# Nanobody design against an MmcQ/YjbR family protein

The target is an MmcQ/YjbR family DNA-binding protein from Pseudonocardia.

Target sequence: MAVIEDVRPLGAGLERSYQVYVRGRLKFRVKQIVYVAFSLDESVMGFAFPKEERAALVASEPHKFQMPSASDMRFNWVHADLAALDPTEARELVVDAWRMVVPKKLCRAYNLTHPNGPG

Starting nanobody (the binder), numbered sequentially like the target: QVQLVESGGGLVQAGGSLRLSCAASGITFDIISMGWYRQAPGKERELVAGIIISRGRTYYADSVKGRFTISRDNAKNTVYLQMNSLKPEDTAVYYCAARDSGRNSDTYWGQGTQVTVSS

Predicted starting complex, target first:
Amino acid sequence: MAVIEDVRPLGAGLERSYQVYVRGRLKFRVKQIVYVAFSLDESVMGFAFPKEERAALVASEPHKFQMPSASDMRFNWVHADLAALDPTEARELVVDAWRMVVPKKLCRAYNLTHPNGPG
Amino acid sequence: QVQLVESGGGLVQAGGSLRLSCAASGITFDIISMGWYRQAPGKERELVAGIIISRGRTYYADSVKGRFTISRDNAKNTVYLQMNSLKPEDTAVYYCAARDSGRNSDTYWGQGTQVTVSS
């Protein structure tokens, strides 16, 4: 069972990543791109995921993942219920979302220092 | 140079099985995910199954769930699609895909292998 504190450190710790609050909701950004965002009650994590593949992700594990809101359907975005994830799983989703928004060089550098993932 | 080579396609009777293979070569970077797409005549290419490399998470289109299984060789660089209980509507060209890491990441595609399911 994951909580926001299991992933919060990644929002500032991943290269070029920073945290912001927008109307009370925590977001992780690289430049102007939001790649992770949380609901106001911190129970739902939105994260970058290929929009062409998210329906299959949701259908395969509907207890963990949900489609985004109608206004977000055009973006590479999907939701997860944090309580349905384990902490390692949640951290891996955040790092994979970050990999979608940074250059390959940073992804390679991360992999060299984290051969077993985010822990 | 990344190359994806599919094999295992062919003609099969409805209710039959086929196993597709995708061998990847020339990989000099981290692939985030691999998957199988298919395209029937007059239709858009659609996701069939995907696998996220870091955790091995699999996901499937609803139309194939329970019948198809994606898997990956532990030695890396090869993915398989086991197709059971084949139906005529599964007739398509099947493409292996690999998604690279990075912003504006490329998807690499194989040449495709034909699967034809006769009634």

All structures and binding effects here are computed estimates that only experiments could confirm.

## Round 1: D100E

Binder Asp100, in CDR3, rests against target Lys104 and forms a salt bridge with it. D100E is predicted to help binding and becomes the reference, the best design so far and the base for further changes.

Glu100 keeps both interactions, and its extra methylene may let the charges meet more comfortably. Binder Tyr37 and Ser101 gain packing on target Glu53 and Arg99, respectively, while binder Arg103 leaves target Ile33.

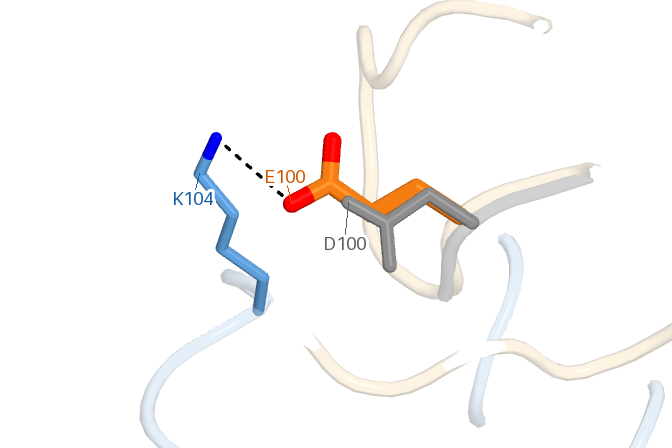
D100E beside target Lys104, with the old side chain gray, the new one orange and target residues blue. Here and below, any dashes link polar atoms that lie close in one sampled model; a bond that most other predictions lack is treated as absent in the text.

## Round 2: R103Y

In CDR3, binder Arg103 lies along target Val101, Val102 and Pro103, near the like charges of Arg16 and Lys31. The R103Y variant is predicted to bind about as well as the reference, which stays.

Tyr103 removes the charge conflict and packs on target Ile33 and both valines. Both residues make a backbone hydrogen bond to Val102, which may matter more than the side chain.

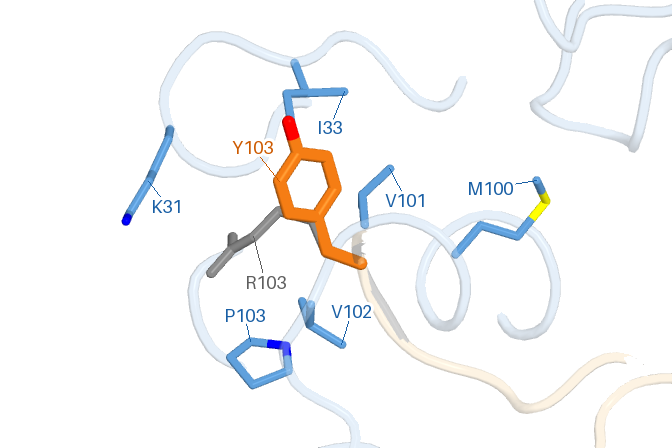
R103Y with target Lys31, Ile33, Val101 and Val102.

## Round 3: S54R

Binder Ser54, in CDR2, only grazes target Asp96. Carrying S54R, the binder outperforms the reference in predicted binding and replaces it.

Arg54 hydrogen bonds to the backbone of the target loop at His114 and Pro115, despite lying near the positive target Arg99. The likely advantage is a long side chain that reaches surface serine cannot.

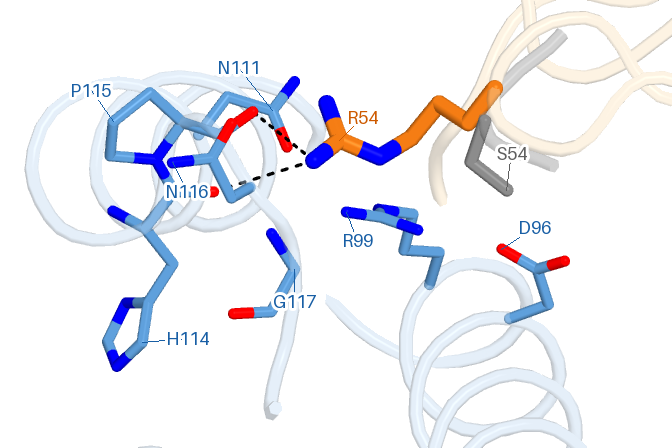
S54R with target Asp96, Arg99, His114 and Pro115.

## Round 4: D30G+I52F+R54S

Binder Asp30, in CDR1, hydrogen bonds to target Asn111. In CDR2, Ile52 skims target Phe49 and Asp96, and Arg54 holds the His114 loop. Against the target, this variant is predicted to perform worse than the reference and is dropped.

Phe52 packs on target Phe49, Pro50 and Asp96, and Ser54 hydrogen bonds to Asp96. However, Gly30 has no lasting contact, the loop bonds are gone, and binder Glu100 stops packing on target Lys104. Undoing S54R probably contributes, though the three effects cannot be separated.

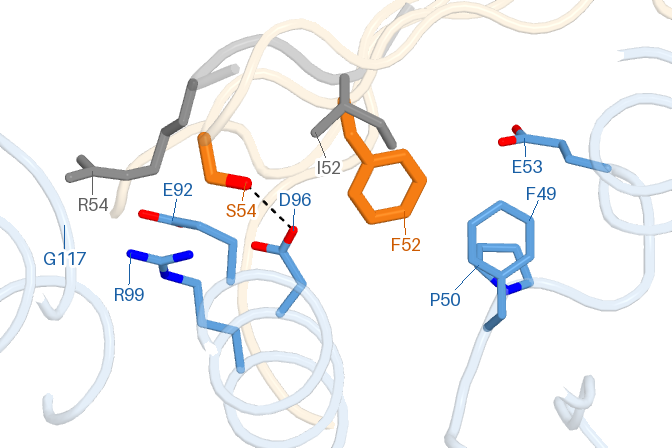
R54S and I52F with target Phe49, Pro50, Asp96 and Arg99.

## Round 5: R99L

Binder Arg99, in CDR3, packs on target Pro50. R99L hurts predicted binding badly and is not kept.

Leu99 hardly reaches Pro50, and binder Arg54 loses its bond to target His114. Target Pro50 shares a loop with the acidic Glu52 and Glu53, and in the starting model the arginine forms a salt bridge with Glu53. A shorter, uncharged residue probably gives up both reach and electrostatic attraction.

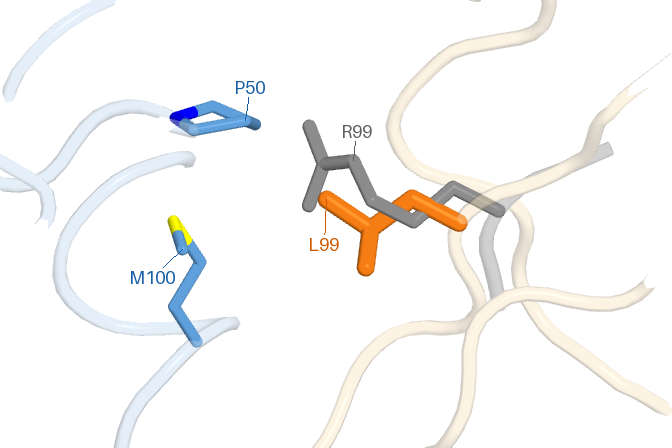
R99L with target Pro50 and Met100.

## Round 6: R54K+R55T+R99F

These changes replace three binder arginines: Arg54 at the target's His114 loop, Arg55 in a salt bridge with target Glu92, and Arg99 on target Pro50. The variant is expected to bind far worse, so the reference stays.

The model finds no reliable binding arrangement, leaving no contacts to interpret. Given round 5, losing Arg99 is a plausible cause, but it is not isolated here.

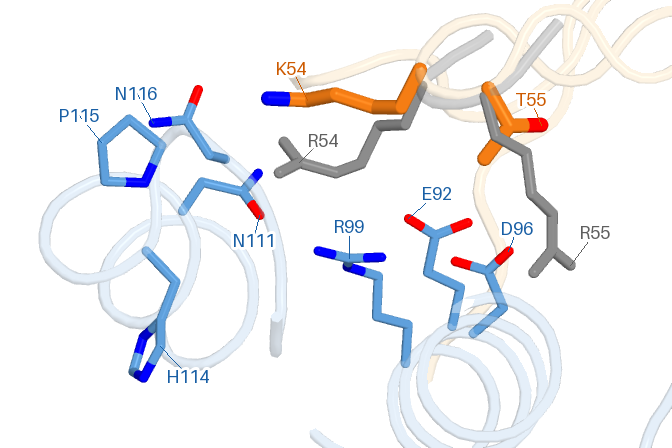
R54K and R55T, with the variant laid onto the earlier design's pose, near target Glu92, Asp96, Arg99 and His114.

## Round 7: S33H

Binder Ser33, in CDR1, makes only glancing contact with target Glu53. With S33H, the binder falls far below the reference in predicted binding, and the change is discarded.

His33 packs on target Phe49 and Pro50 and hydrogen bonds to Glu53, while binder Thr28 and Phe29 also gain contacts. These gains do not explain the result. One possibility is that a ring crowds a patch already occupied by binder Tyr59 and Arg99.

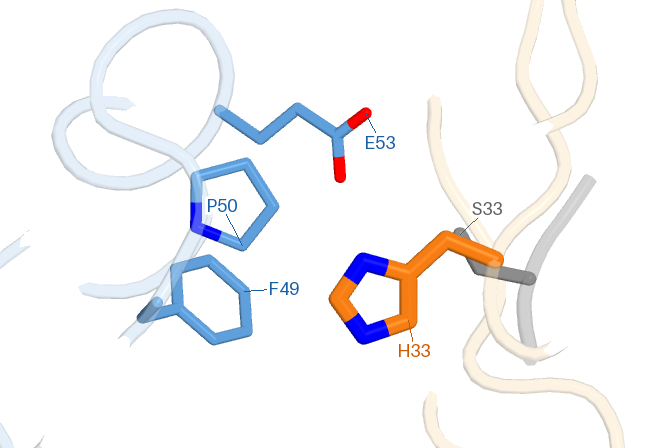
S33H with target Phe49, Pro50 and Glu53.

## Round 8: Y59R+R99P+R103Y

Binder Tyr59, in CDR2, covers target Phe49, Glu53, Ala56 and Leu57 and hydrogen bonds to Glu53. Binder Arg99 sits on target Pro50, and Arg103 on target Val101 and Val102. Predicted performance is far worse than the reference, which stays.

The variant has no dependable docking position. R103Y was neutral alone, so suspicion falls on the other changes: Y59R puts a charge on a partly hydrophobic patch, and R99P removes an arginine while constraining the CDR3 backbone.

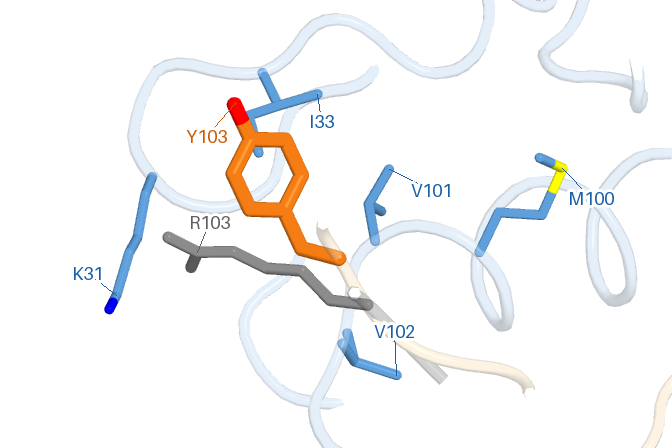
R103Y with target Lys31, Ile33, Val101 and Val102.

## Round 9: R57H+Y59T+R103K

In CDR2, binder Arg57 forms salt bridges with target Glu61 and Glu89 and packs on Phe65, while Tyr59 covers the patch around target Leu57. Binder Arg103 lies on the two target valines. Together these changes severely hurt predicted binding and are dropped.

The model cannot place this binder with confidence. R103K preserves charge, so shortening two well-connected CDR2 side chains seems the likelier cause.

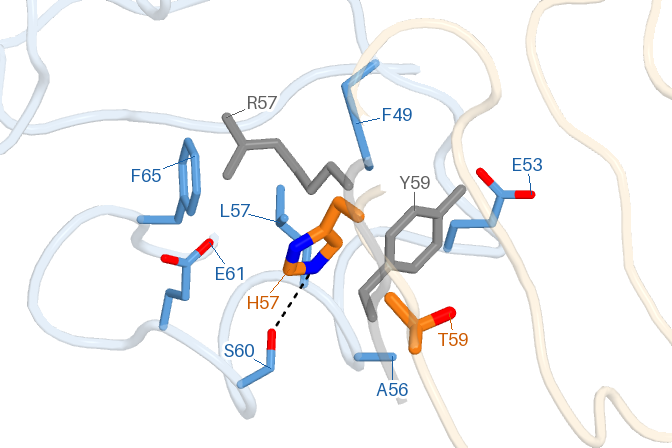
R57H and Y59T with target Phe49, Glu53, Leu57, Glu61 and Phe65.

## Round 10: R54M

Binder Arg54 hydrogen bonds to the backbone of target His114 and Pro115. The R54M variant is predicted to bind about equally well, and the reference keeps arginine.

Met54 packs on target Glu92, Val95 and Asp96 instead. Neither the positive charge nor the loop bonds appear essential, since a long, flexible side chain can apparently compensate through packing.

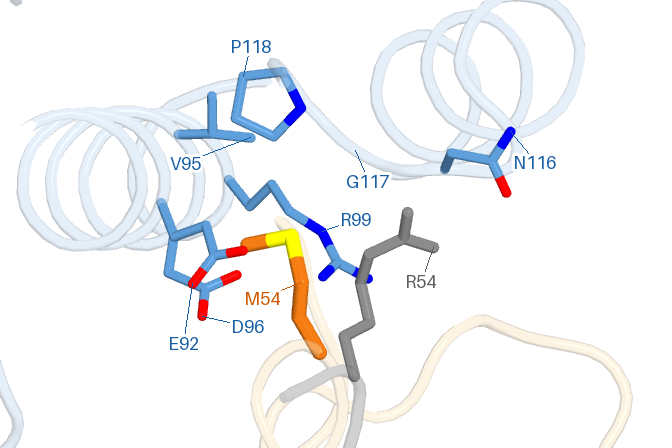
R54M with target Glu92, Val95, Asp96 and Arg99.

## Round 11: R55L+Y59I+E100Y

Binder Arg55 and Glu100 form salt bridges with target Glu92 and Lys104, respectively, and Tyr59 hydrogen bonds to target Glu53 while packing around it. The binder carrying these changes greatly underperforms the reference in the prediction and is set aside.

Leu55 packs on target Glu92 and Leu93. Ile59 loses target Phe49 and the Glu53 bond, and Tyr100 only brushes Lys104. Binder Tyr37 also loses its bond to Glu53. Despite some gains elsewhere, the combined loss of polar pairings probably outweighs the new packing.

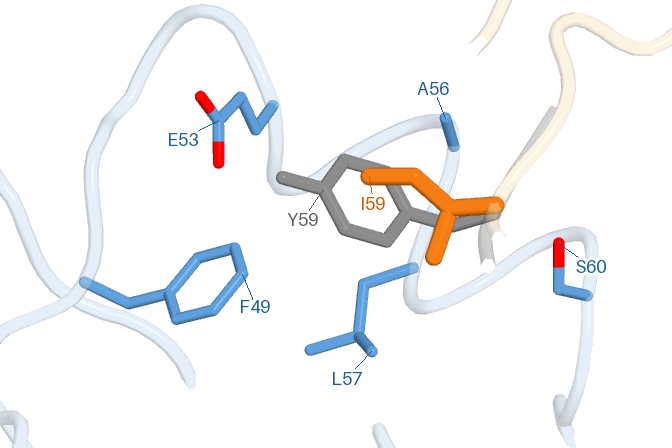
Y59I with target Phe49, Glu53, Ala56 and Leu57.

## Round 12: D30Y+R54Y+S101L

Binder Asp30 bonds to target Asn111, Arg54 to the target's His114 loop, and Ser101, in CDR3, rests on target Cys107. This variant's computed performance is far worse than the reference, and it is not kept.

Tyr30 packs on target Lys104 and Arg108, and Leu101 on target Arg99 and Cys107, but Tyr54 scarcely meets target Arg99. The hydrogen bonds from positions 30 and 54 disappear. Bulky replacements may fit this region poorly, though no single change can be blamed.

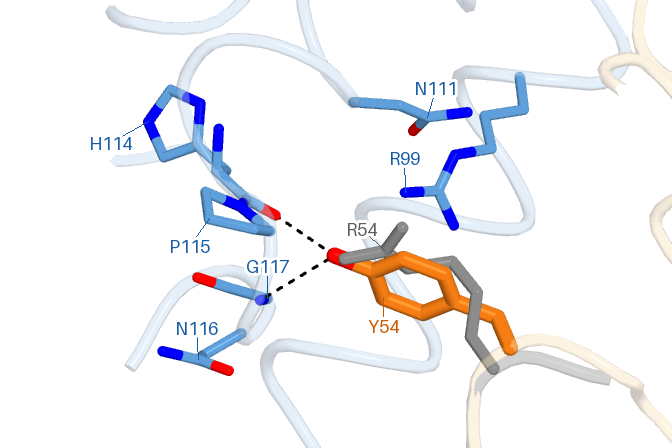
R54Y with target Arg99, Asn111, His114 and Pro115.

## Round 13: I32L+R55S+R103Y

Binder Ile32, in CDR1, packs on target Arg99. Binder Arg55 pairs with target Glu92, and Arg103 lies on the target valines near Lys31. The combination helps predicted binding and becomes the reference.

Leu32 spreads across target Asp96, Arg99 and Met100. Ser55 still touches Glu92, without a salt bridge, and Tyr103 packs on target Ile33 and Val101 while keeping the backbone bond to Val102. Binder Arg99 gains a salt bridge with target Glu52, and Arg54 gains packing on target Arg99 and Asn111. Leucine's broader fit is a plausible contributor, but the credit belongs to the set.

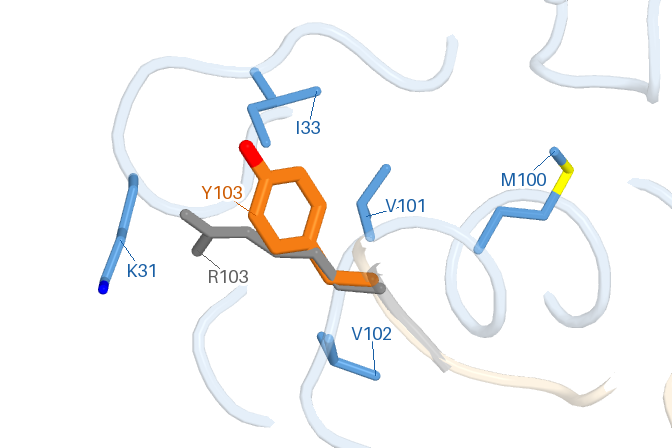
R103Y with target Lys31, Ile33, Val101 and Val102.

## Round 14: S55G

Binder Ser55 rests against target Glu92. The S55G variant is expected to bind about the same, so serine stays.

Gly55 has almost no contact with Glu92, while binder Tyr37 and Tyr103 gain packing on target Glu53 and Val102, respectively. The serine side chain seems to contribute little.

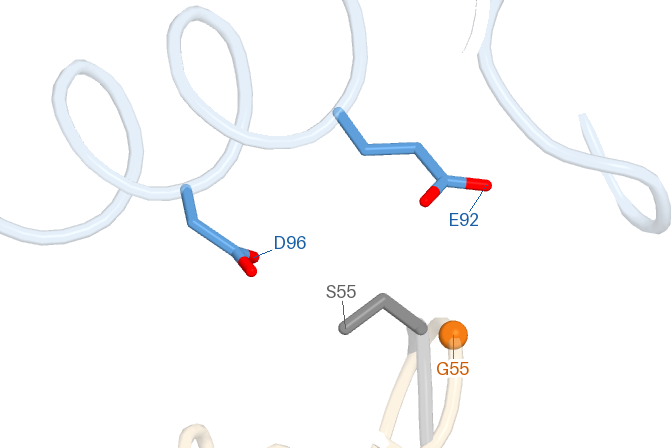
S55G with target Glu92 and Asp96.

## Round 15: R54K

Binder Arg54 now packs on target Arg99 and Asn111 and hydrogen bonds to the His114 backbone. With R54K, the binder matches the reference in predicted binding, and the change is not adopted.

Lys54 keeps the packing but loses the hydrogen bond, and binder Phe29 and Asp30 gain contacts along the target's Lys104 helix. As with methionine, length and flexibility appear sufficient.

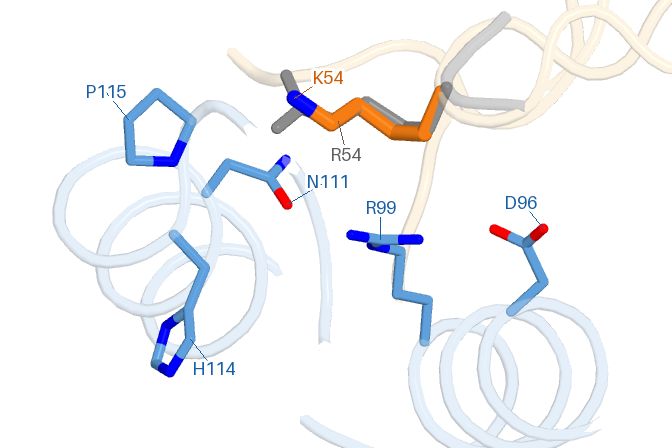
R54K with target Arg99, Asn111 and His114.

## Round 16: Y59D

Binder Tyr59 spans target Phe49, Glu53, Ala56 and Leu57, with a hydrogen bond to Glu53. Y59D is predicted to perform far worse than the reference and is rejected.

Asp59 keeps Ala56 and Leu57 but loses Phe49 and places a negative charge beside Glu53. Binder Tyr37 and Arg99 also lose their polar links to that glutamate, although Ser33 gains one. Charge repulsion and the missing ring probably both count.

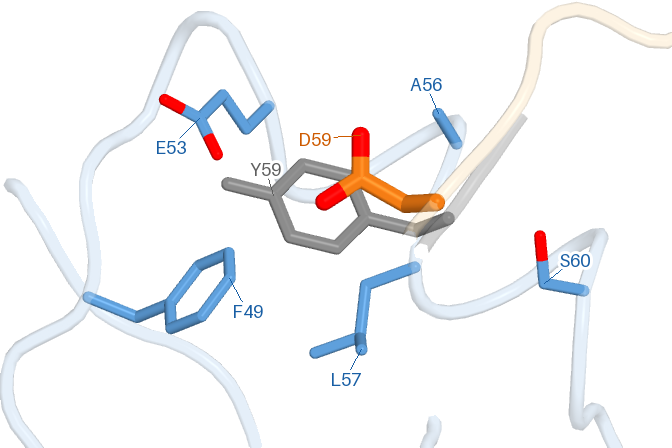
Y59D with target Phe49, Glu53, Ala56 and Leu57.

## Round 17: T28E+S33N+R57S

In CDR1, binder Thr28 and Ser33 lightly touch target Arg108 and Glu53, respectively. Binder Arg57 bridges target Glu61 and Glu89 and packs on Phe65. The combination hurts predicted binding, and the reference stays.

Glu28 and Asn33 make only marginal contacts. Ser57 gives up both salt bridges and the Phe65 packing, and binder Leu32 loses target Asp96 and Met100. Losing Arg57 is the likeliest cause, although it is not tested alone.

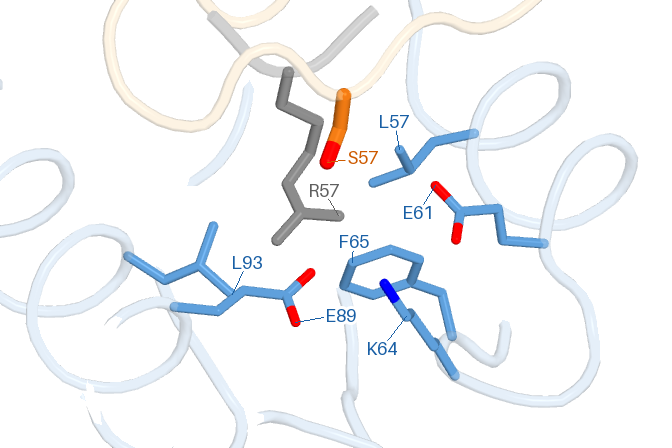
R57S with target Glu61, Lys64, Phe65 and Glu89.

## Round 18: Y59W

Binder Tyr59 combines ring packing from target Phe49 to Leu57 with its hydrogen bond to Glu53. The Y59W variant is expected to bind worse and is dropped.

Trp59 touches the same residues and also bonds to Glu53, so its own contacts do not explain the decline. Binder Arg99 loses its salt bridge with Glu53, and Arg54 its packing on target Arg99, suggesting that the larger ring shifts the fit.

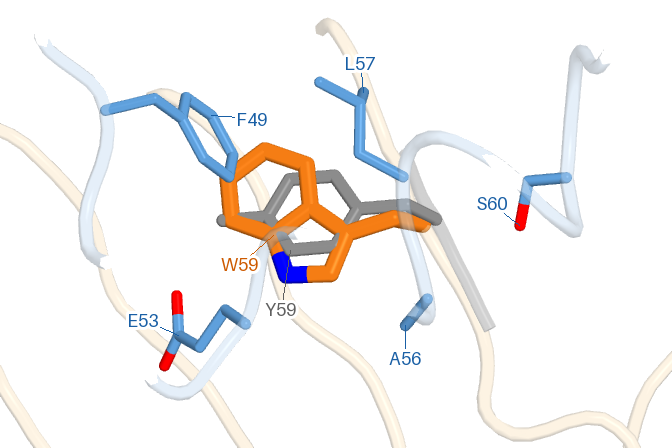
Y59W with target Phe49, Glu53, Ala56 and Leu57.

## Round 19: S33N

Binder Ser33 sits just within reach of target Glu53. Carrying S33N alone, the binder is level with the reference in predicted binding, and serine is retained.

Asn33 hydrogen bonds to Glu53, but binder Arg99 loses its salt bridge there and Glu100 its packing on target Lys104. Gains and losses may cancel. The result also suggests that S33N was not the main problem in round 17.

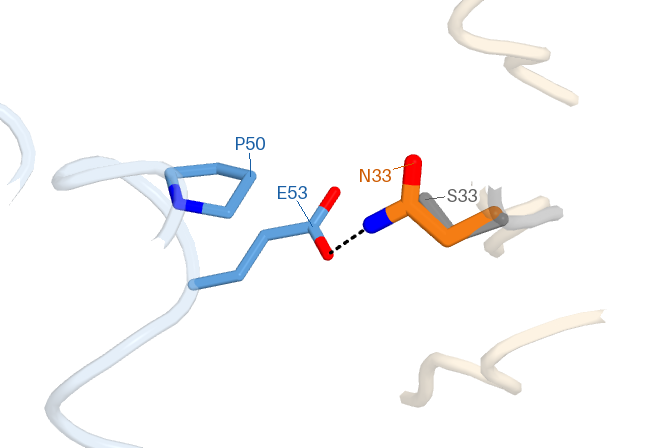
S33N with target Pro50 and Glu53.

## Final design

The best design is the round 13 reference, which carries I32L+S54R+R55S+D100E+R103Y relative to the start. It is predicted to bind far better than the starting nanobody, and its interface is modelled with confidence.

Final sequence: QVQLVESGGGLVQAGGSLRLSCAASGITFDILSMGWYRQAPGKERELVAGIIIRSGRTYYADSVKGRFTISRDNAKNTVYLQMNSLKPEDTAVYYCAARESGYNSDTYWGQGTQVTVSS

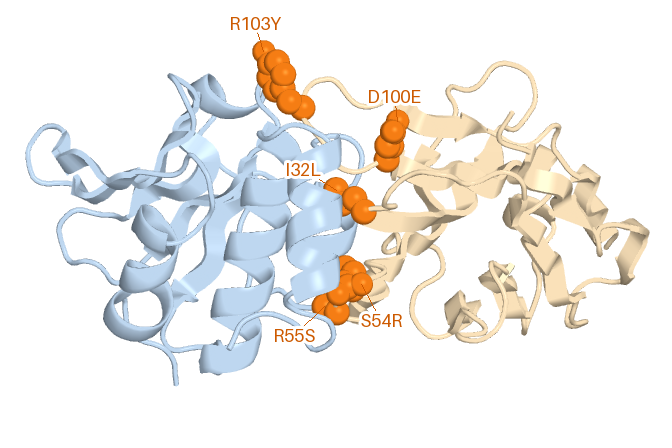
The final complex, with the target pale blue, the binder pale orange and side chains that differ from the start as orange spheres.

## What the target wants from a binder

The predictions favor a binder built around the target's Phe49 to Leu57 stretch. Binder Tyr59 supplies a ring and a hydrogen bond, Arg99 packs on Pro50 and pairs with Glu52 and Glu53, and framework Tyr37 and Leu47 also meet Glu53. Binder Arg57 appears to add a second positive anchor at target Glu61 and Glu89.

Along the target's Asp96 to Asn111 stretch, the models favor glutamate at binder position 100, facing Lys104, and a long, flexible residue at 54, where arginine scores no clear advantage over methionine or lysine. The best design also has Leu32 against the target helix, Asp30 bonded to Asn111, and a backbone bond from position 103 to Val102. Position 103 accepts arginine or tyrosine, 55 serine or glycine, and 33 serine or asparagine.

The predictions argue against replacing binder Arg99 or Tyr59, above all with an acid at 59 beside target Glu53. They also disfavor histidine at 33 and, less certainly, shortening Arg57 or adding bulk at 30, 54 and 101 together. Extra contacts alone do not ensure better predicted binding.